The target is a protein of the OmpA family from Gammaproteobacteria, and the sequence used here may be just one domain of it. The binding site lies where a helix runs beside the exposed edge of a β-sheet, offering both a hydrophobic groove and free backbone for hydrogen bonding.

Target sequence: LKTEGQGQLSAIAGKLLSPPNIGKIIIAGHADQLGDPQSNMQVSKQRAQTIKTYLVGKGVPAELVDAVGEGSEKPLVKCDMQQPRAQLIQCLEPNRRVEIEVRALN

The starting binder is a 118-residue nanobody: EVQLVESGGGLVQPGGSLRLSCTASGMILNILTMGWYRQAPGNQRELAATISSGGILNYADSVKGRFTISRDKNTVYLQMNSLKPEDTAVYYCHLSQRESPWIRFRYWGQGTQVTVSS

Here is the predicted structure of the unmutated complex.
Amino acid sequence: LKTEGQGQLSAIAGKLLSPPNIGKIIIAGHADQLGDPQSNMQVSKQRAQTIKTYLVGKGVPAELVDAVGEGSEKPLVKCDMQQPRAQLIQCLEPNRRVEIEVRALN
Amino acid sequence: EVQLVESGGGLVQPGGSLRLSCTASGMILNILTMGWYRQAPGNQRELAATISSGGILNYADSVKGRFTISRDKNTVYLQMNSLKPEDTAVYYCHLSQRESPWIRFRYWGQGTQVTVSS
């Protein structure tokens, strides 16, 4: 993790520790459609696990956090796969993401 | 502190109406969508209605024409008319937020029961 990414994750950890009634946190990693589906699944899962490890190290209770990979199965944007590669990479960038789901305790 | 506070559920006769509300407490910036998902016993949680920050509405086919979603700042409302037994479910408030270019948060409420029976 680069210093800028660590700063963002540290702020996120603080945000997750503020609410008194968090019941579950699911970290879902996502990859873009470049590459093969099995590699995308592995990369997306590793991305989620890396973030989980960092957040737990900052004090988020590990038992509340699950990390999962979604591969490229749930794209946020759809891009023309025939465009030049540089433009395609830029178009697909929003699909390379992490979604953090927070469920209230009940 | 970010919490979703839901109200408006209950028991109603077929053909009746209910109005759900959900307020996001705390300072929440960069909201992408707010809305409602529902889960009937034995089923997966499904979208009922959402509204984006730009005002784009998305309804499940099964509720179009009967449900109306609206939003006022951090509060979202679901007006449910002409209720049917198949609308019986736990309704969960949902909020999606952009935290950074590559991180999004999704929040769920604890759910409110809607029961439609004669």

Residues are numbered sequentially along each chain, without an antibody numbering scheme. All structures and binding effects here are model predictions, so experiments might tell a different story.

At the start, the binder's CDR3 loop lies along the target strand from V98 to V102. Binder W102, R104, R106 and the framework residue W108 pair with that strand through backbone hydrogen bonds, while binder I103 and F105 face the groove around target I12 and I100. Both chains have an E99: the binder's forms a salt bridge with K15 on the target helix, and the target's sits in the strand. Each mutation below is made in the binder and judged against the current lead, which is initially this design.

The first mutant, F105→M, is superior by the score. Phenylalanine packs against target I12, K15, L16, I100 and V102, whereas methionine keeps only I12 and I100. Nearby, binder R106 gains packing and a salt bridge with target E99, and binder Y107 loses its hydrogen bond to target K15. A flexible side chain may let the loop settle more comfortably against the strand, even while touching less of the groove. This mutant becomes the current lead.

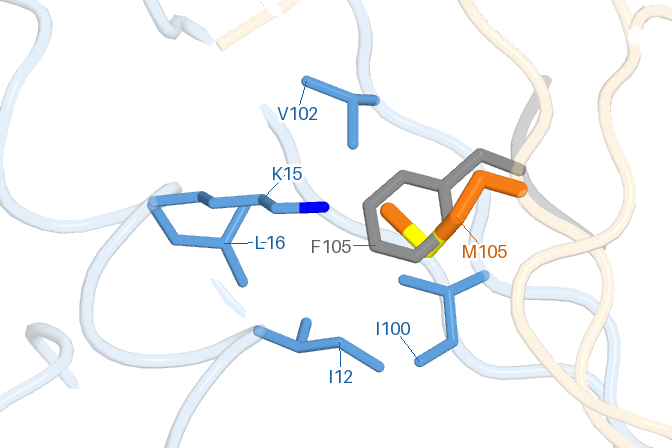
F105→M beside target I12, K15, L16, I100 and V102, with the old side chain in gray, the new one in orange and target residues in blue. Throughout, dashed lines are the polar contacts of just the one model drawn; the text counts only contacts that most of the models share.

R104→P is far inferior by the score. Arginine packs on target L76 and E99, and its backbone bonds to V98 and I100. With proline, the binder has no reliable predicted placement. Proline lacks an amide hydrogen and restricts the backbone, so it probably disrupts the strand pairing.

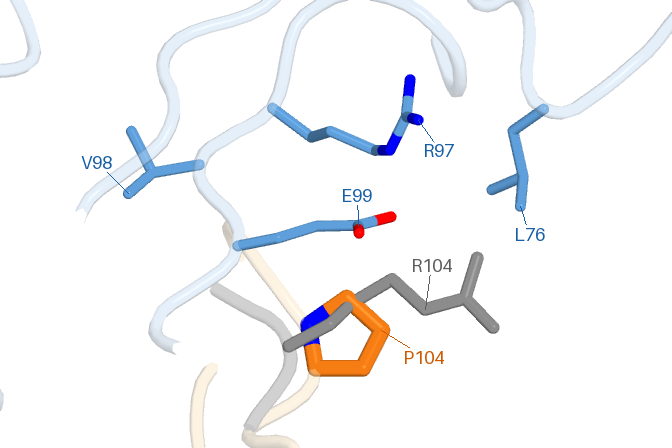
R104→P laid onto the earlier design's pose, with target L76, R97, V98 and E99.

Combining R104→K, M105→F and R106→V also gives a far inferior mutant. The loop slides two residues along the target strand: K104 now bonds to target I100 and V102, and V106 to V102 and A104. The restored F105 packs only on target V102, and binder E99 no longer packs on I12. The pairing survives, but the changed register seems to draw side chains away from the groove.

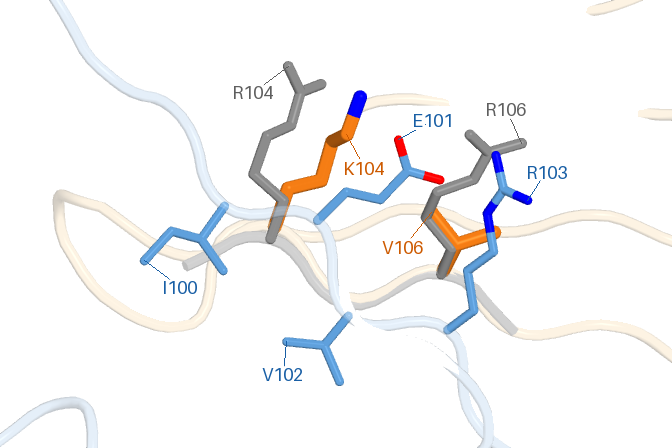
R104→K and R106→V near target I100, E101, V102 and R103, with the old binder laid onto the new pose.

The score rates S100→T, R104→S and Y107→I together as inferior. Threonine packs on target Q8, which serine only grazed. S104 keeps the backbone bonds but gives up packing on target L76 and E99, and I107 has no lasting contact where tyrosine met V102. The binder shifts, gaining a salt bridge from its R98 to target E93 but losing the backbone bond from its R106 to target V102. The losses apparently outweigh the gains.

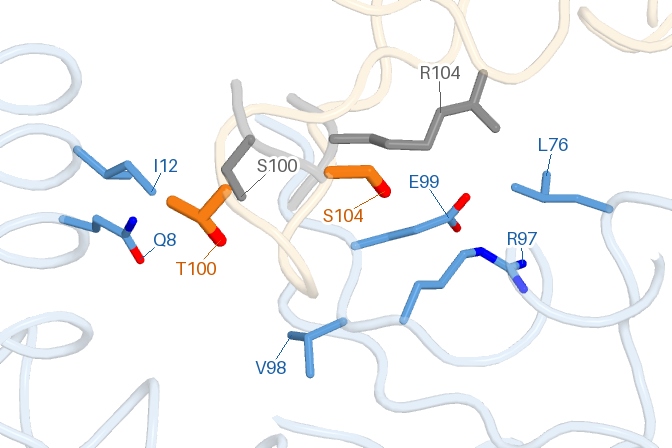
R104→S and S100→T with target Q8, I12, L76, R97, V98 and E99.

A mutant carrying E99→Q, M105→Y and Y107→S is far inferior by the score. It removes the charge that pairs with target K15, puts a bulky polar ring at the position facing I12 and I100, and deletes the ring that rests on V102. No dependable pose emerges, so the three effects cannot be separated.

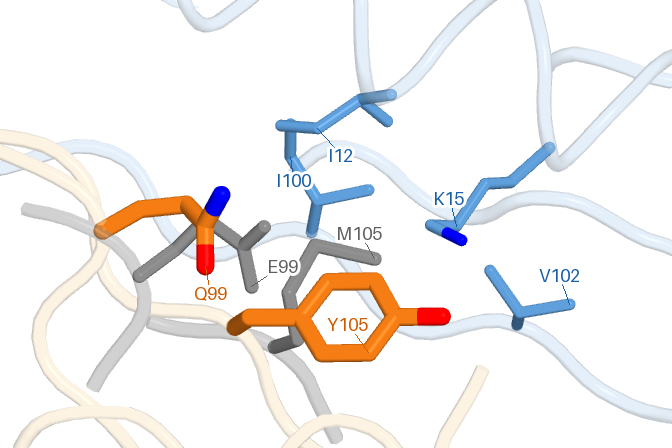
M105→Y and E99→Q with target I12, K15, I100 and V102.

E99→S, S100→L and M105→V make an inferior mutant. S99 hydrogen-bonds to target Q8 in place of glutamate's contacts with I12 and K15, and L100 merely brushes the helix. The shorter V105 reaches target I100 but not I12, and binder R106 loses its salt bridge to target E99. Reduced coverage of I12 is one plausible cause.

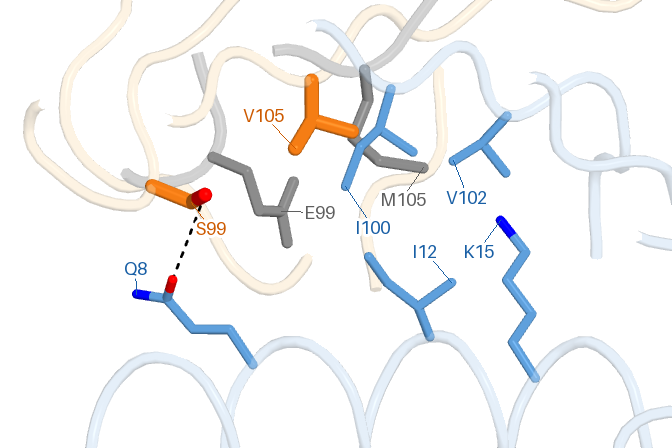
M105→V and E99→S with target Q8, I12, K15, I100 and V102.

In CDR1, L29→F leaves the score about level. Both side chains make only glancing contact with target K15, so the larger ring seems to have little to engage. The current lead keeps its leucine.

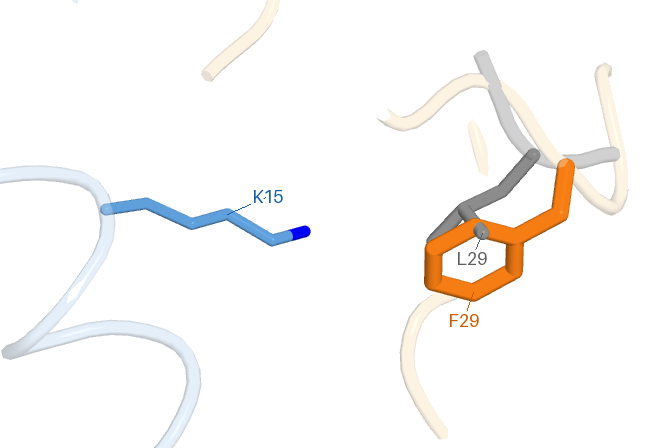
L29→F near target K15.

By the score, R106→G is far inferior. Arginine lies across target E99 and E101, forming a salt bridge with the former while its backbone bonds to I100 and V102. The glycine mutant cannot be placed with confidence. Glycine could in principle make the same backbone bonds, but it offers no side-chain packing and probably leaves this strand too flexible.

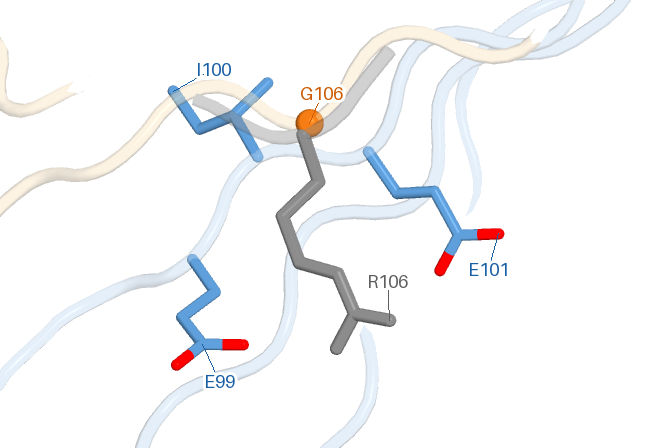
R106→G laid onto the earlier design's pose, with target E99, I100 and E101.

Three phenylalanines at once, E99→F, I103→F and R104→F, prove far inferior. The original residues cover target I12, K15, I100, L76 and E99, and the mutant has no trustworthy pose to compare. Crowding is possible, particularly where I103 sits between helix and strand, but no single ring can be blamed.

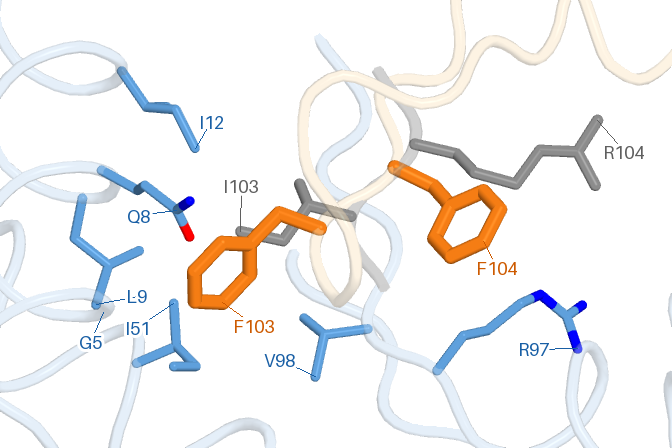
R104→F and I103→F with target G5, Q8, L9, I12, I51, R97 and V98.

E99→Y alone is roughly equal by the score and is not kept. Tyrosine gives up the salt bridge to target K15 but packs on Q8 and I12, and binder W102 picks up target L9. Packing along the helix can apparently stand in for the charge pair.

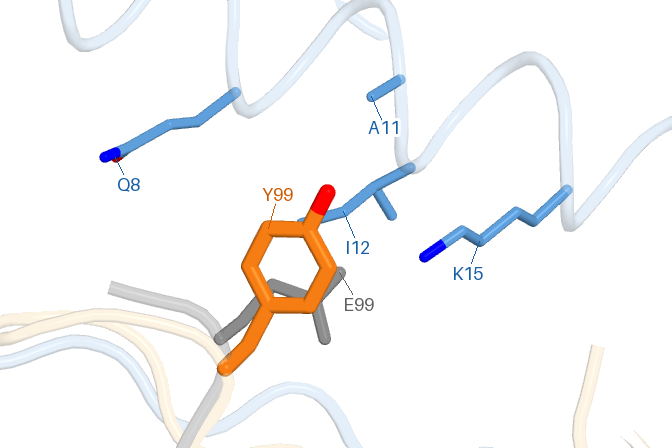
E99→Y with target Q8, A11, I12 and K15.

With R104→T, R106→K and Y107→R, the mutant is inferior. Lysine reproduces the contacts of R106, salt bridge included. T104 retains the backbone bonds and target E99 but loses L76, and R107 hardly reaches V102. Binder W102 and I103 gain contacts with the target helix, yet these seem not to offset the thinner packing at 104 and 107.

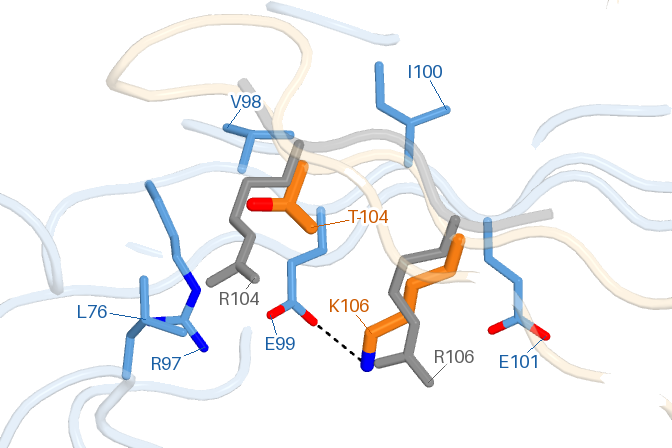
R106→K and R104→T with target L76, R97, V98, E99, I100 and E101.

R104→E comes out far inferior by the score, with no convincing pose. Binder R104 sits near the like-charged target R97, so reversing its charge might look attractive. But it also packs on target E99, which glutamate could repel, and a shorter side chain may miss L76. One unfavorable-looking charge pair is a poor guide to a residue's whole environment.

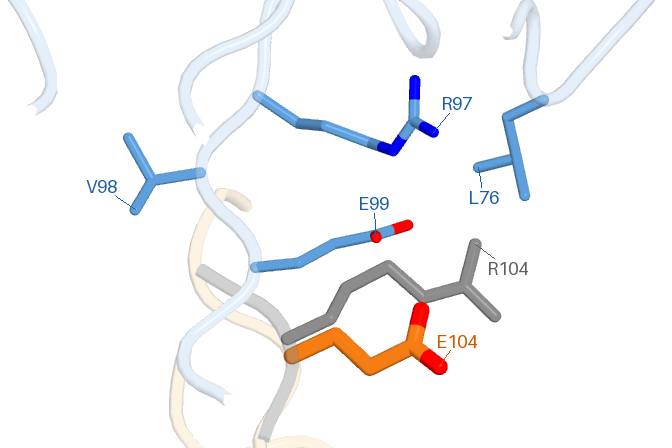
R104→E with target L76, R97, V98 and E99.

The mutant Y107→W is far superior by the score. Tyrosine packs only on target V102, whereas tryptophan spans V102 and L16. Its larger ring system probably seals this hydrophobic end of the groove, bridging strand and helix. Binder R106 stops packing on target E99, and its salt bridge is now with E101. The current lead now carries M105 and W107.

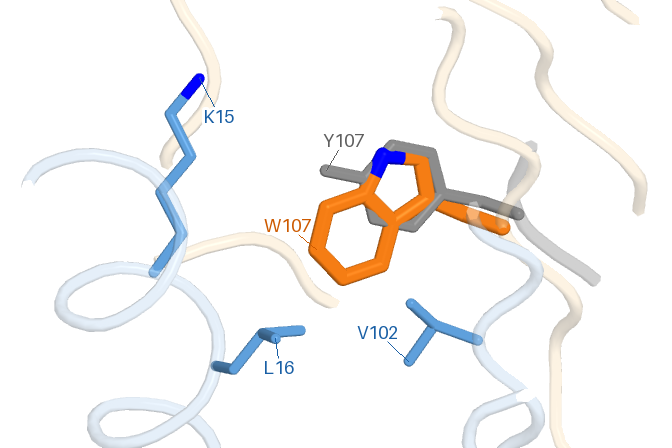
Y107→W with target K15, L16 and V102.

S100→N, R106→Q and W107→E together are far inferior. The binder adopts a different pose, in which neither N100 nor E107 holds a steady contact. Q106 leaves the strand pairing and bonds to the backbone of target E93 and R96. A carboxylate is a poor match for target L16 and V102, which may contribute, although the mutations are not tested separately.

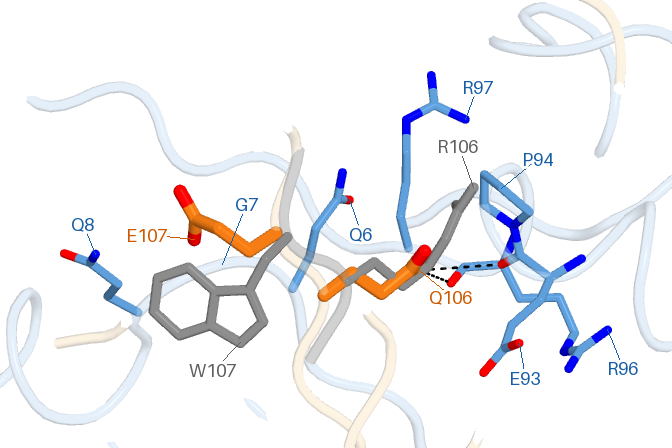
R106→Q and W107→E near target Q6, G7, Q8, E93, P94, R96 and R97, with the old binder laid onto the new pose.

S100→F makes little difference to the score. Serine packs on target Q8 in the current lead, and phenylalanine adds I12. Binder E99 and W102 also gain packing on target K15 and L9, respectively. The contacts do not explain why this brings no benefit, and serine stays.

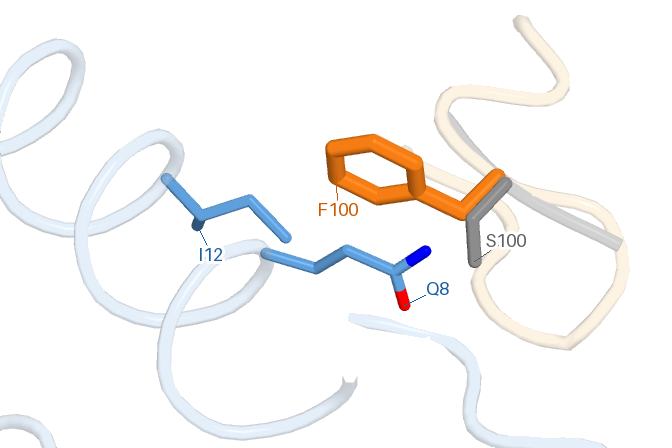
S100→F with target Q8 and I12.

The combination of I31→V, E99→W and R106→H is superior by the score. Neither residue at 31 makes steady contact with the target. W99 trades the salt bridge for packing across target Q8, A11, I12 and K15, plus hydrogen bonds to the side chain and backbone of Q8. H106 keeps the strand pairing and the packing on target E101, with a hydrogen bond to target E99 instead of a salt bridge. Binder R104 packs on target E99 again, while W102 loses its bond to Q8 and W108 its packing on E101. Broader coverage of the helix may help, but the credit belongs to the set, and all three mutations pass into the current lead.

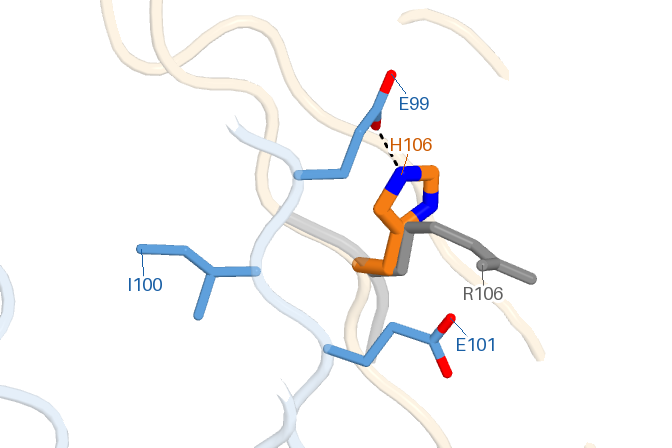
R106→H with target E99, I100 and E101.

Reverting with W107→Y is far inferior by the score. Tyrosine keeps target V102 but loses L16. Binder W99 also loses its packing and a hydrogen bond at target Q8, and a new contact between binder M27 and target K15 does not compensate. Tryptophan thus outperforms tyrosine in two backgrounds, supporting the idea that reaching L16 matters.

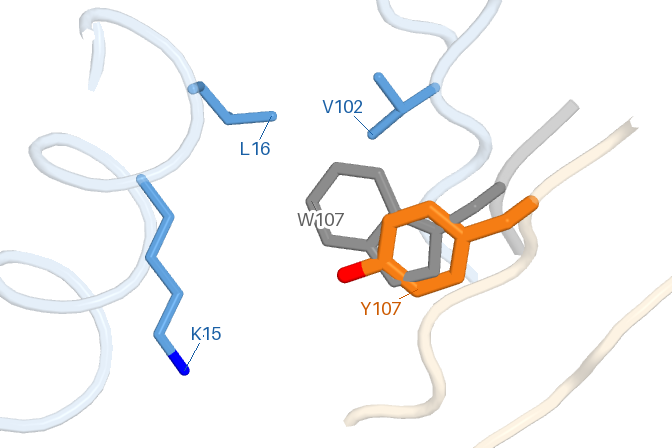
W107→Y with target K15, L16 and V102.

The best design overall carries I31→V, E99→W, F105→M, R106→H and Y107→W. It is far superior to the starting nanobody by the score, and its interface is predicted with confidence.

Final sequence: EVQLVESGGGLVQPGGSLRLSCTASGMILNVLTMGWYRQAPGNQRELAATISSGGILNYADSVKGRFTISRDKNTVYLQMNSLKPEDTAVYYCHLSQRWSPWIRMHWWGQGTQVTVSS

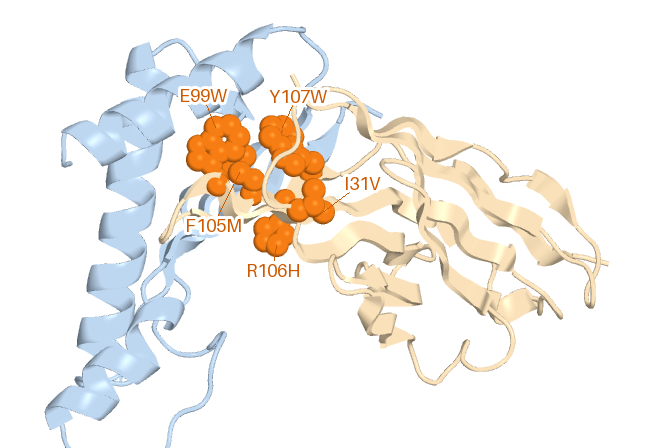
The whole final complex, with the target in pale blue, the binder in pale orange and side chains that differ from the start as orange spheres.

The predictions favor a binder that extends the target's sheet, with the backbone of binder positions 102, 104, 106 and 108 paired in register against target V98, I100 and V102. On the groove side, they favor tryptophan at 107 to span target L16 and V102, and methionine over phenylalanine at 105, next to I103, to cover I12 and I100. Position 99 accommodates a large aromatic along the helix and does not appear to need its salt bridge.

On the other face of the strand, arginine is preferred at 104, where it reaches target L76 and E99; every mutant that replaces it is inferior, though several carry other changes. Position 106 suits arginine or, in the best combination, histidine, each able to pack on target E101 and bond to a neighboring carboxylate. The predictions argue against proline or glutamate at 104, glycine at 106 and smaller residues at 107, and they show no reward for phenylalanine at 29 or 100.